Substitutions in a minibinder against an archaeal PIN domain-containing protein

The target is a PIN domain-containing protein from Archaea.

Target sequence: MSVIGLDTCSIIDIFRGDKSIKKFLINNNEVLSATILSYLELQFGINPDDKDHKEEQKYYDNFFSEILHFRLTDKACKKTSEIHWKLRKKGRKIDQFDCTIAGIFLSNGVNKILTRNTKHFERIDKIRVIRY

Starting binder, a 94-residue minibinder: SEAFEKLKELIDVDSKEITKEELLEYISYFLEAAEEEGLDVEKAEKAAKKFKEELKEVKSQSELSRVFIRFIFAVSQFFAQREKLKERKEEEKQ

The two are predicted to dock like this:
């Protein structure tokens, strides 16, 4: 059974009911997964003092309670470092959150990432980017 | 399956316009699709019961939209595991 990793933008698009990701979801035959780093990124968009964000927070909490999601382990940290320095050796740099998301997924044997922002991950060896 | 073809309509359903009654109908199609495909209906019923109970607590269209989107995700993940669900059903017969 194959597993696909969600990045933060695909999780947001699920939340918003985006038609393209709904079409992917209904036609998809692979288990979806996430990382704790996407949960952290989503929290940056939640103002705890804003009552209107209460429903959004509840949705993300329920979503992460039900989806397979991975932690930032020592192994994931080392994988992230490998990705970072391999890219830097080629004179390239990607956002540290995206690099860490990829490191977490690869450390768990997940090499496919579903994203709208293919350029975020396409330069990482061993990652297969799936656009929706 | 005919029930699963009904579930594909969810692609075009606007979460801001769906009603509780419509979502309950799609939950029924989910159960029918699980049965028609020979899958673990008890697992599907457990998931359906959870969504039905959540719908009782919904008080706004915003809350309903979120339950609706979570339902779509759950449908996707249930049928993504259909080979495993068939294997589990075979083990129960043995």
């Amino acid at each position: 059974m194959s597993v696909i990793g969600l990045d933060t933008c695909s999780i947001i698009d699920i939340f918003r009911g985006d038609k393209s990701i709904k079409k992917f979801l209904i036609n998809n035959n692979e288990v979806l997964s996430a990382t704790i780093l996407s949960y952290l990124e989503l929290q940056f968009g939640i103002n705890p003092d804003d009552k209107d964000h209460k429903e959004e927070q509840k949705y993300y909490d329920n979503f992460f309670s039900e989806i397979l999601h991975f932690r930032l382990t020592d192994k994931a940290c080392k994988k992230t470092s490998e990705i970072h320095w391999k890219l830097r050796k080629k004179g390239r740099k990607i956002d540290q959150f995206d690099c860490t998301i990829a490191g977490i997924f690869l450390s768990n044997g997940v090499n496919k990432i579903l994203t709208r922002n293919t350029k975020h991950f396409e330069r990482i060896d061993k990652i297969r980017v799936i656009r929706y | 399956s005919e029930a699963f073809e009904k579930l594909k309509e969810l692609i075009d359903v606007d979460s801001k316009e769906i009603t509780k009654e419509e979502l309950l109908e799609y939950i029924s199609y989910f159960l029918e699709a699980a049965e028609e495909e020979g899958l673990d209906v008890e697992k599907a019923e457990k998931a359906a019961k959870k969504f039905k109970e959540e719908l009782k607590e919904v008080k706004s269209q915003s809350e309903l939209s979120r339950v609706f989107i979570r339902f779509i995700f759950a449908v996707s993940q249930f049928f993504a595991q259909r080979e495993k669900l068939k294997e589990r059903k075979e083990e129960e017969k043995q």

Every structure and outcome here is a computed prediction, and none is a laboratory measurement.

1. Phe73Tyr gives a large predicted loss against the starting design, which is the first reference. Phe73, in binder helix 4, lies in a hydrophobic patch formed by target Ile14, Leu25, Leu32, Phe63 and Ile67. Tyrosine keeps the latter part of this patch but lets go of Ile14 and Leu25. New contacts elsewhere, including a hydrogen bond from binder Glu87 to the backbone of target Met1, do not compensate. The added hydroxyl probably fits poorly among these nonpolar side chains.

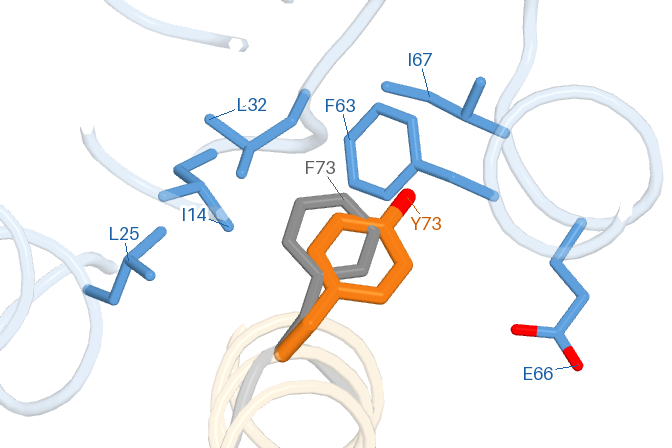
Phe73Tyr among target Ile14, Leu25, Leu32, Phe63, Glu66 and Ile67, with the old side chain gray, the new one orange and target residues blue. Only one of the repeated predictions is pictured each time, with dashes for its possible hydrogen bonds; the description keeps to bonds found in a majority of the models.

2. Gln81Val is expected to reduce affinity. Further along helix 4, the glutamine rests against Val31 in a target strand, whereas valine only grazes it. Binder Arg70 also loses contact with target Asn62. The shorter side chain seems to lack the reach, even though it is more hydrophobic.

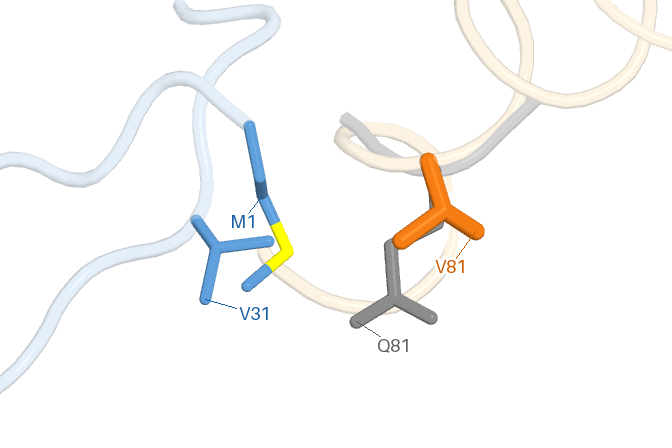
Gln81Val beside target Met1 and Val31.

3. For Asp12Glu + Ile69Trp, the predicted effect is strongly negative. Asp12 in helix 1 forms a salt bridge with target Lys19, which glutamate fails to keep despite its identical charge. Ile69 in helix 4 sits against target Ile14, Gly17 and Tyr59, while tryptophan leaves Ile14 and Tyr59 and lies by Gly17 and Lys22. The indole may be too large for the site, but the loss cannot be divided between the two substitutions.

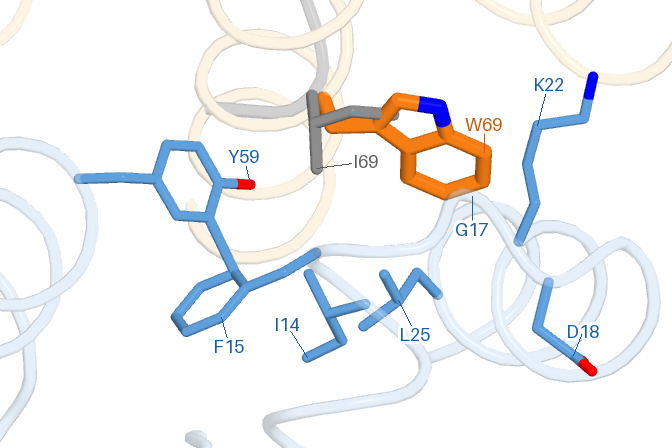
Ile69Trp with target Ile14, Phe15, Gly17, Asp18, Lys22, Leu25 and Tyr59.

4. Lys50His is expected to hurt binding. From helix 3, the lysine reaches a salt bridge with target Glu66. Histidine, shorter and mostly uncharged at neutral pH, makes no lasting contact with the target. Binder Arg66 and Arg70 also lose their contacts with target Glu55 and Asn62, respectively. The missing charge pair is the likeliest cause.

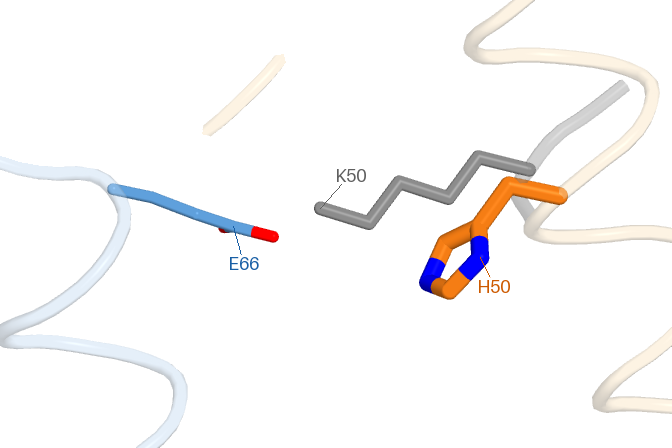
Lys50His near target Glu66.

5. Val13Tyr brings a large predicted loss. This residue, in the loop after helix 1, makes a backbone hydrogen bond to target Lys22 both before and after the substitution, and binder Ile72 even gains contact with target Leu25 and Ile26. The contacts do not explain the result.

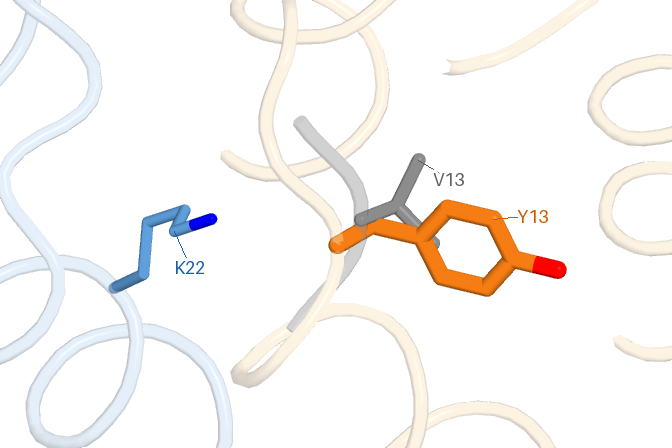
Val13Tyr next to target Lys22.

6. Glu63Gln + Arg70Lys + Gln77Lys is expected to reduce affinity sharply, and the binder can no longer be placed reliably on the target. All three positions are in helix 4. In the reference, Glu63 lies close to the like charge of target Glu55, Arg70 leans on target Tyr59 and Asn62 and pairs with target Glu66, and Gln77 hydrogen-bonds to the backbone of target Leu32. Removing a repulsion could be useful, but any benefit is hidden here, and no single substitution can be blamed.

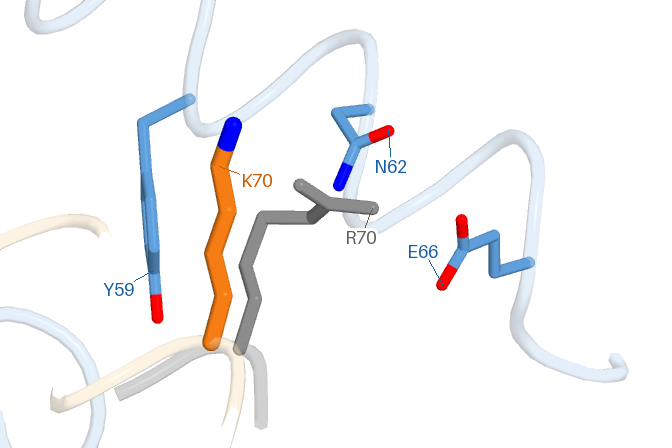
Arg70Lys with target Tyr59, Asn62 and Glu66.

7. The predicted effect of Glu63Tyr + Arg70Val + Phe73Trp is also strongly negative, again with an uncertain binding position. Valine cannot reproduce the salt bridge from Arg70 to target Glu66, and tryptophan may crowd the hydrophobic patch that holds Phe73. These are inferences from the reference structure, and the part played by Tyr63 is unknown.

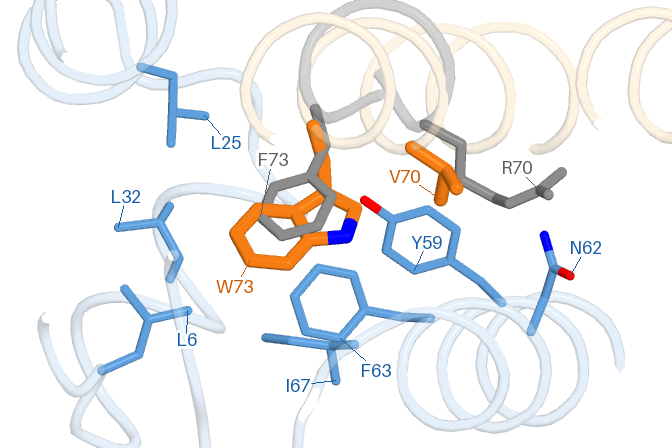
Phe73Trp and Arg70Val with target Leu6, Leu25, Leu32, Tyr59, Asn62, Phe63 and Ile67.

8. Phe73Ile + Gln77Ile produces a large predicted loss. Ile73 retains target Ile14 and Phe63 but no longer reaches Leu25, Leu32 or Ile67. Ile77 cannot make the glutamine's side-chain hydrogen bond to the target Leu32 backbone and only brushes its surroundings. Either change could be responsible, though the thinner coverage suggests that hydrophobicity alone does not replace the phenyl ring.

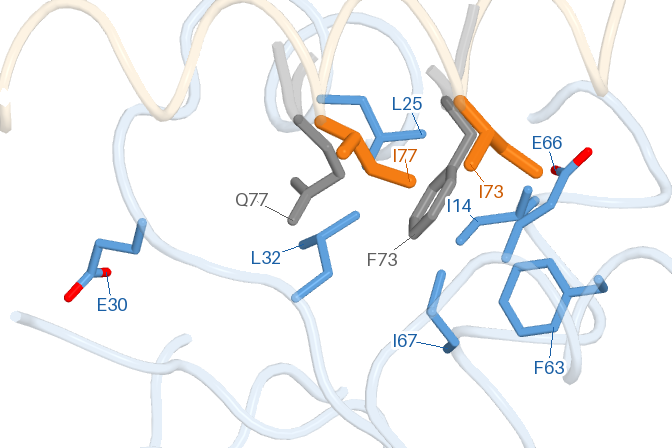
Phe73Ile and Gln77Ile with target Ile14, Leu25, Glu30, Leu32, Phe63, Glu66 and Ile67.

9. Ile11Glu leaves predicted affinity about unchanged, so the reference stays. Ile11 in helix 1 lies against target Lys19, Lys23 and Ile26, with a backbone hydrogen bond to Lys22. Glutamate keeps Lys23 and Ile26 and adds a hydrogen bond to target Asn27. The backbone bonds from binder residues 10 and 11 and the Asp12 salt bridge disappear, while binder Leu10 and Ile72 gain contact with target Ile26. These changes appear to balance, and an acid plausibly suits this lysine-rich surface.

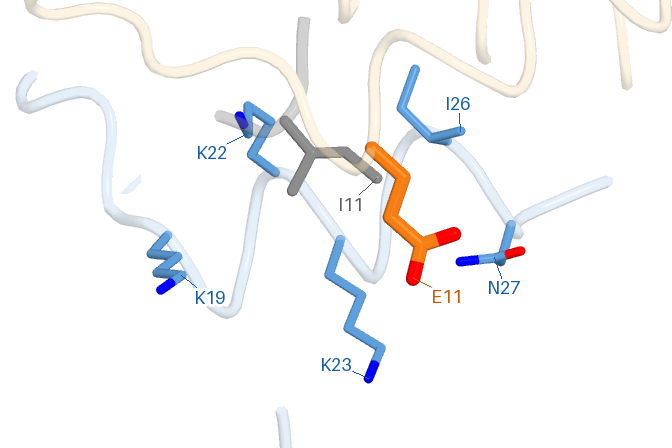
Ile11Glu with target Lys19, Lys22, Lys23, Ile26 and Asn27.

10. Ile11Val + Arg66Phe is predicted to be roughly neutral and is not carried forward. Valine preserves the contacts of isoleucine. In helix 4, Arg66 lies along target Glu55 and Tyr59, and phenylalanine keeps Tyr59 while trading Glu55 for Phe15. A positive charge seems dispensable at this position, although opposing effects of the two substitutions cannot be excluded.

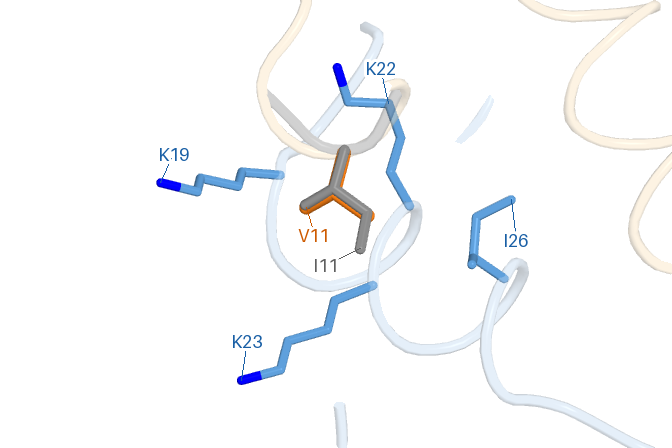
Ile11Val with target Lys19, Lys22, Lys23 and Ile26.

11. Arg66Met + Arg82Gly yields a predicted gain and becomes the reference. Met66 reaches target Phe15 while keeping both Glu55 and Tyr59, and binder Ile72 picks up target Leu25. Gly82, later in helix 4, gives up the arginine's hydrogen bond to target Asn29. A flexible nonpolar chain may fit beside the aromatic rings better than arginine or rigid phenylalanine does, but neither substitution is tested alone.

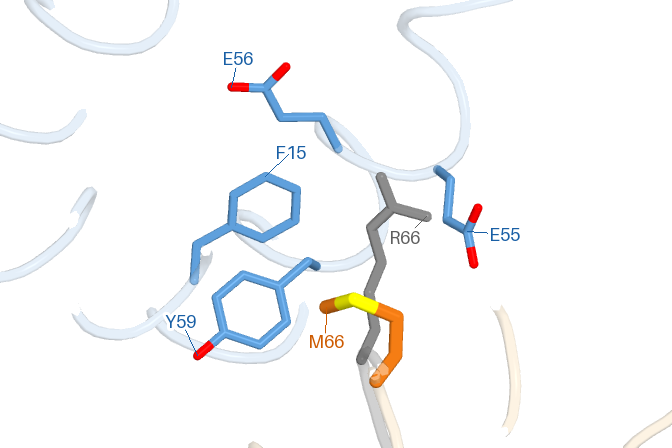
Arg66Met with target Phe15, Glu55, Glu56 and Tyr59.

12. Ile11Trp + Val13Gln is expected to hurt binding badly, and no dependable arrangement of the complex emerges. Both original residues make backbone hydrogen bonds to target Lys22, and Ile11 also fits against target Lys19, Lys23 and Ile26. Larger side chains might disturb this stretch of the binder, but there are no reliable new contacts to show which one matters.

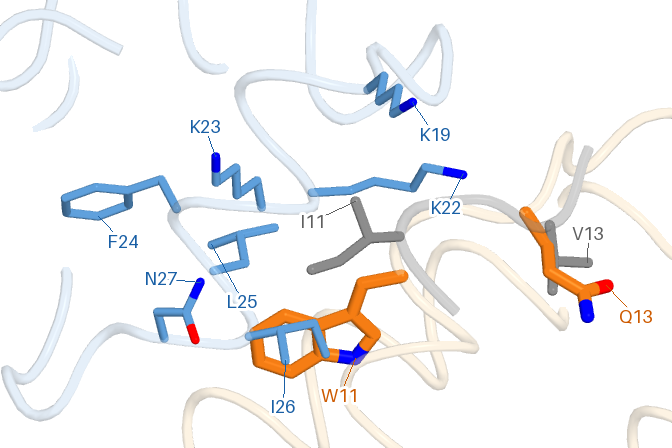
Ile11Trp and Val13Gln, laid onto the earlier design's pose, with target Lys19, Lys22, Lys23, Phe24, Leu25, Ile26 and Asn27.

13. With Ile11Val + Phe68Val, the predicted effect is negative. Val11 now touches target Lys22, Lys23 and Ile26 but not Lys19, and the backbone hydrogen bonds from binder residues 10, 11 and 13 to Lys22 are gone. Position 68 in helix 4 goes from marginal contact with Lys22 to none that persists. Since Val11 preserves its contacts in candidate 10, suspicion falls on removing Phe68, which may support the binder's own structure, though the backgrounds differ.

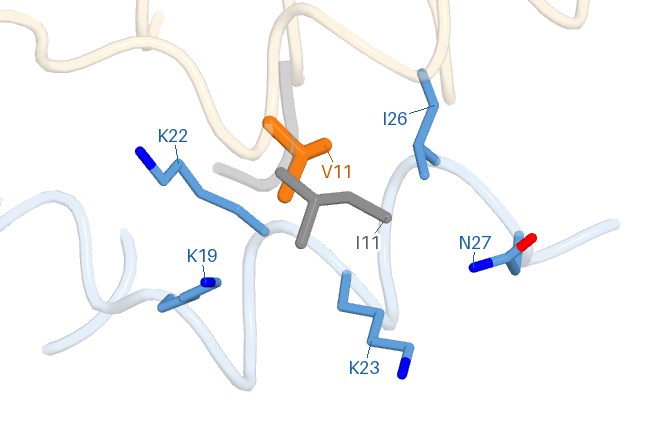
Ile11Val with target Lys19, Lys22, Lys23, Ile26 and Asn27.

14. Leu7Tyr results in a predicted loss. Leucine in helix 1 only skims target Ile26, and tyrosine makes fuller contact with it. However, binder Ile11 loses target Lys19 and its backbone hydrogen bond to Lys22. The larger ring may gain its contact at the cost of displacing the end of the helix.

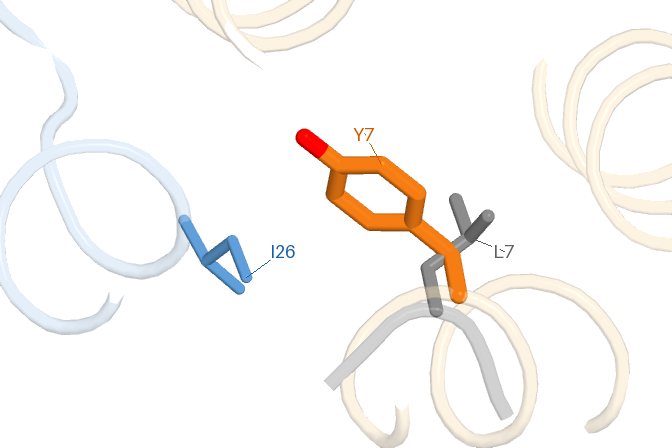
Leu7Tyr beside target Ile26.

15. Val13Tyr + Ile69Phe + Ile72Met is expected to reduce affinity greatly. Tyr13 keeps the backbone bond to target Lys22. Phe69 moves away from target Ile14 and Tyr59 toward Phe15 and Arg16, and Met72 in helix 4 retains target Lys22 but loses Leu25 and Ile26. Val13Tyr alone gives a large predicted loss in candidate 5, so this result says little about the other two substitutions.

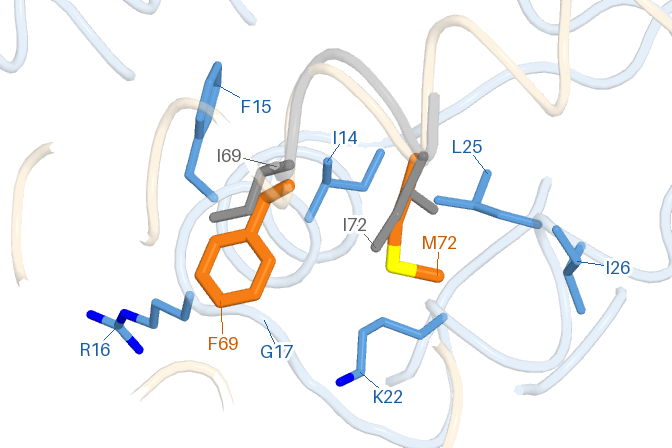
Ile69Phe and Ile72Met with target Ile14, Phe15, Arg16, Gly17, Lys22, Leu25 and Ile26.

16. Phe51Tyr + Glu54Leu + Lys84Gln is expected to enhance affinity, and all three are carried into the new reference. Lys84 in helix 4 is only just within reach of target Asn29, whereas glutamine hydrogen-bonds to the backbone of target Ser2 and Asn29. In helix 3, Tyr51 gains a faint contact with target Glu66, and position 54 stays out of steady contact. Binder Ile72 loses target Leu25. The glutamine amide, well suited to exposed backbone, is the most visible explanation, but its contribution is not isolated.

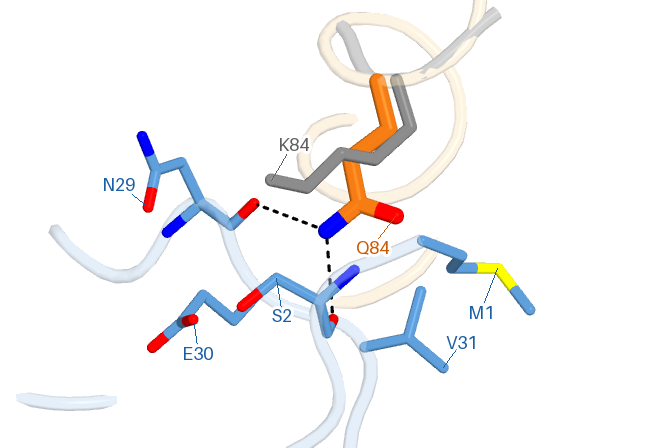
Lys84Gln with target Met1, Ser2, Asn29, Glu30 and Val31.

17. Ile11Leu carries a large predicted loss. Leucine touches target Lys22, Lys23 and Ile26, but loses Lys19 and the backbone hydrogen bond to Lys22, and the salt bridge from binder Asp12 breaks. Glutamate gives up these same interactions in candidate 9 with little predicted effect, although it also gains others. The lost contacts alone therefore do not explain the size of this drop.

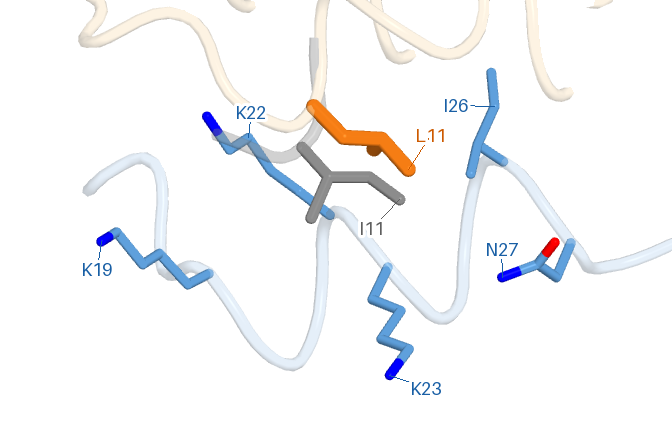
Ile11Leu with target Lys19, Lys22, Lys23, Ile26 and Asn27.

18. For Phe4Glu + Glu63Leu + Ile72Val, the predicted effect is strongly negative, and the binder's placement becomes unreliable. In the reference, Phe4 in helix 1 lightly contacts target Ile26, Glu63 sits near target Glu55, and Ile72 rests on target Lys22. Adding a charge beside Ile26 and shortening Ile72 could both weaken nonpolar packing. Glu63 is replaced in each of candidates 6, 7 and 18, but never alone, so its role remains open.

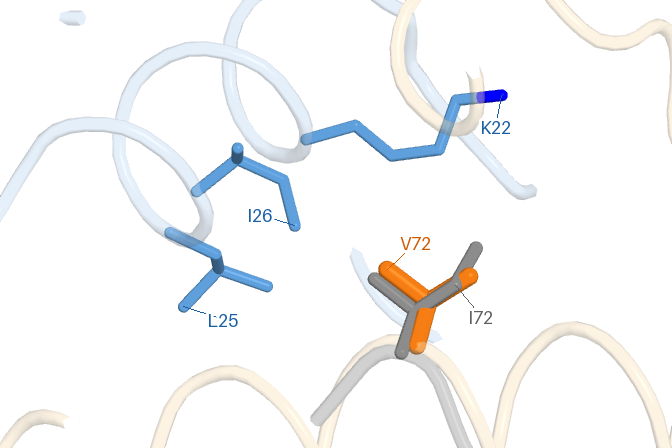
Ile72Val with target Lys22, Leu25 and Ile26.

19. Ile69Ala is expected to help binding and becomes the reference. In the preceding design, Ile69 contacts target Ile14, Phe15 and Tyr59. Alanine gives up Ile14 but keeps both aromatic residues, while binder Phe4 settles against target Ile26 and binder Ile72 regains target Leu25. A smaller side chain probably lets the helix seat better. This agrees with the predicted losses for candidates carrying tryptophan or phenylalanine here, although those include other substitutions.

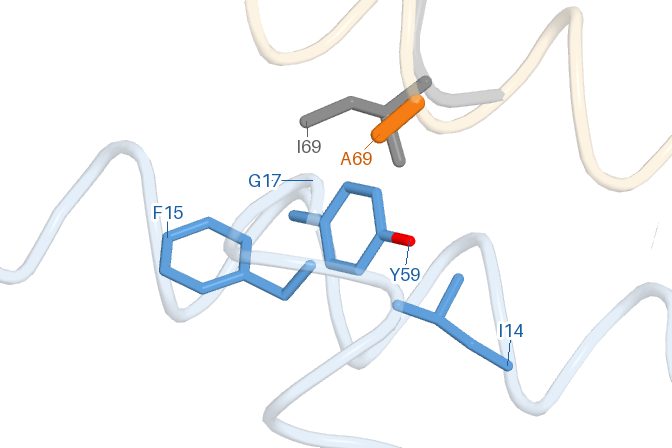
Ile69Ala with target Ile14, Phe15, Gly17 and Tyr59.

Candidate 19 is the best design overall, with a confidently modelled interface and a large predicted gain over the start. It carries Phe51Tyr + Glu54Leu + Arg66Met + Ile69Ala + Arg82Gly + Lys84Gln.

Final sequence: SEAFEKLKELIDVDSKEITKEELLEYISYFLEAAEEEGLDVEKAEKAAKKYKELLKEVKSQSELSMVFARFIFAVSQFFAQGEQLKERKEEEKQ

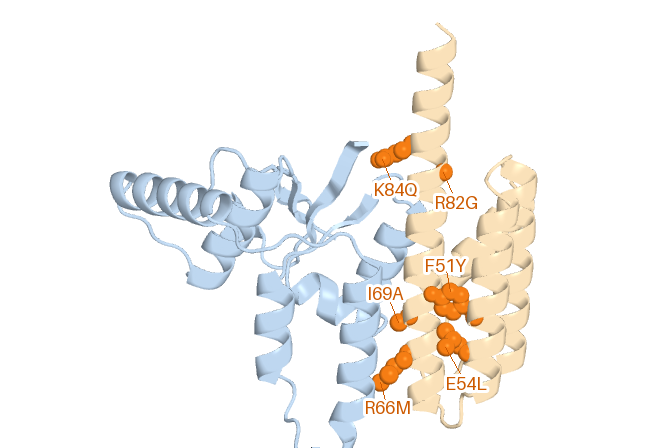
The final complex, with the target pale blue, the binder pale orange and side chains that differ from the start shown as orange spheres.

For this target, the predictions favor an interface carried by binder helix 4, with phenylalanine at 73 filling the patch of target Ile14, Leu25, Leu32, Phe63 and Ile67. Beside target Phe15 and Tyr59, they favor a small residue at 69 and, less certainly, a flexible nonpolar one such as methionine at 66. Ile72 supplies nonpolar contact with target Lys22 and Leu25. Around this center, the best design keeps the long cations Lys50 and Arg70 paired with target Glu66. It uses Ser76, Gln77 and Gln84 to hydrogen-bond to the target backbone, and retains the long side chain of Gln81.

At the end of helix 1, the predictions favor keeping Leu7, Ile11 and Val13, with the binder backbone bonded to target Lys22 and Asp12 paired with target Lys19. Position 11 appears to tolerate glutamate and sometimes valine, but not leucine. The single substitutions to avoid are tyrosine at 7, 13 or 73, leucine at 11, histidine at 50 and valine at 81. Large rings at 11 or 69, other replacements of Phe73, and changes to Phe68 or Arg70 are also disfavored, on the weaker evidence of combined substitutions.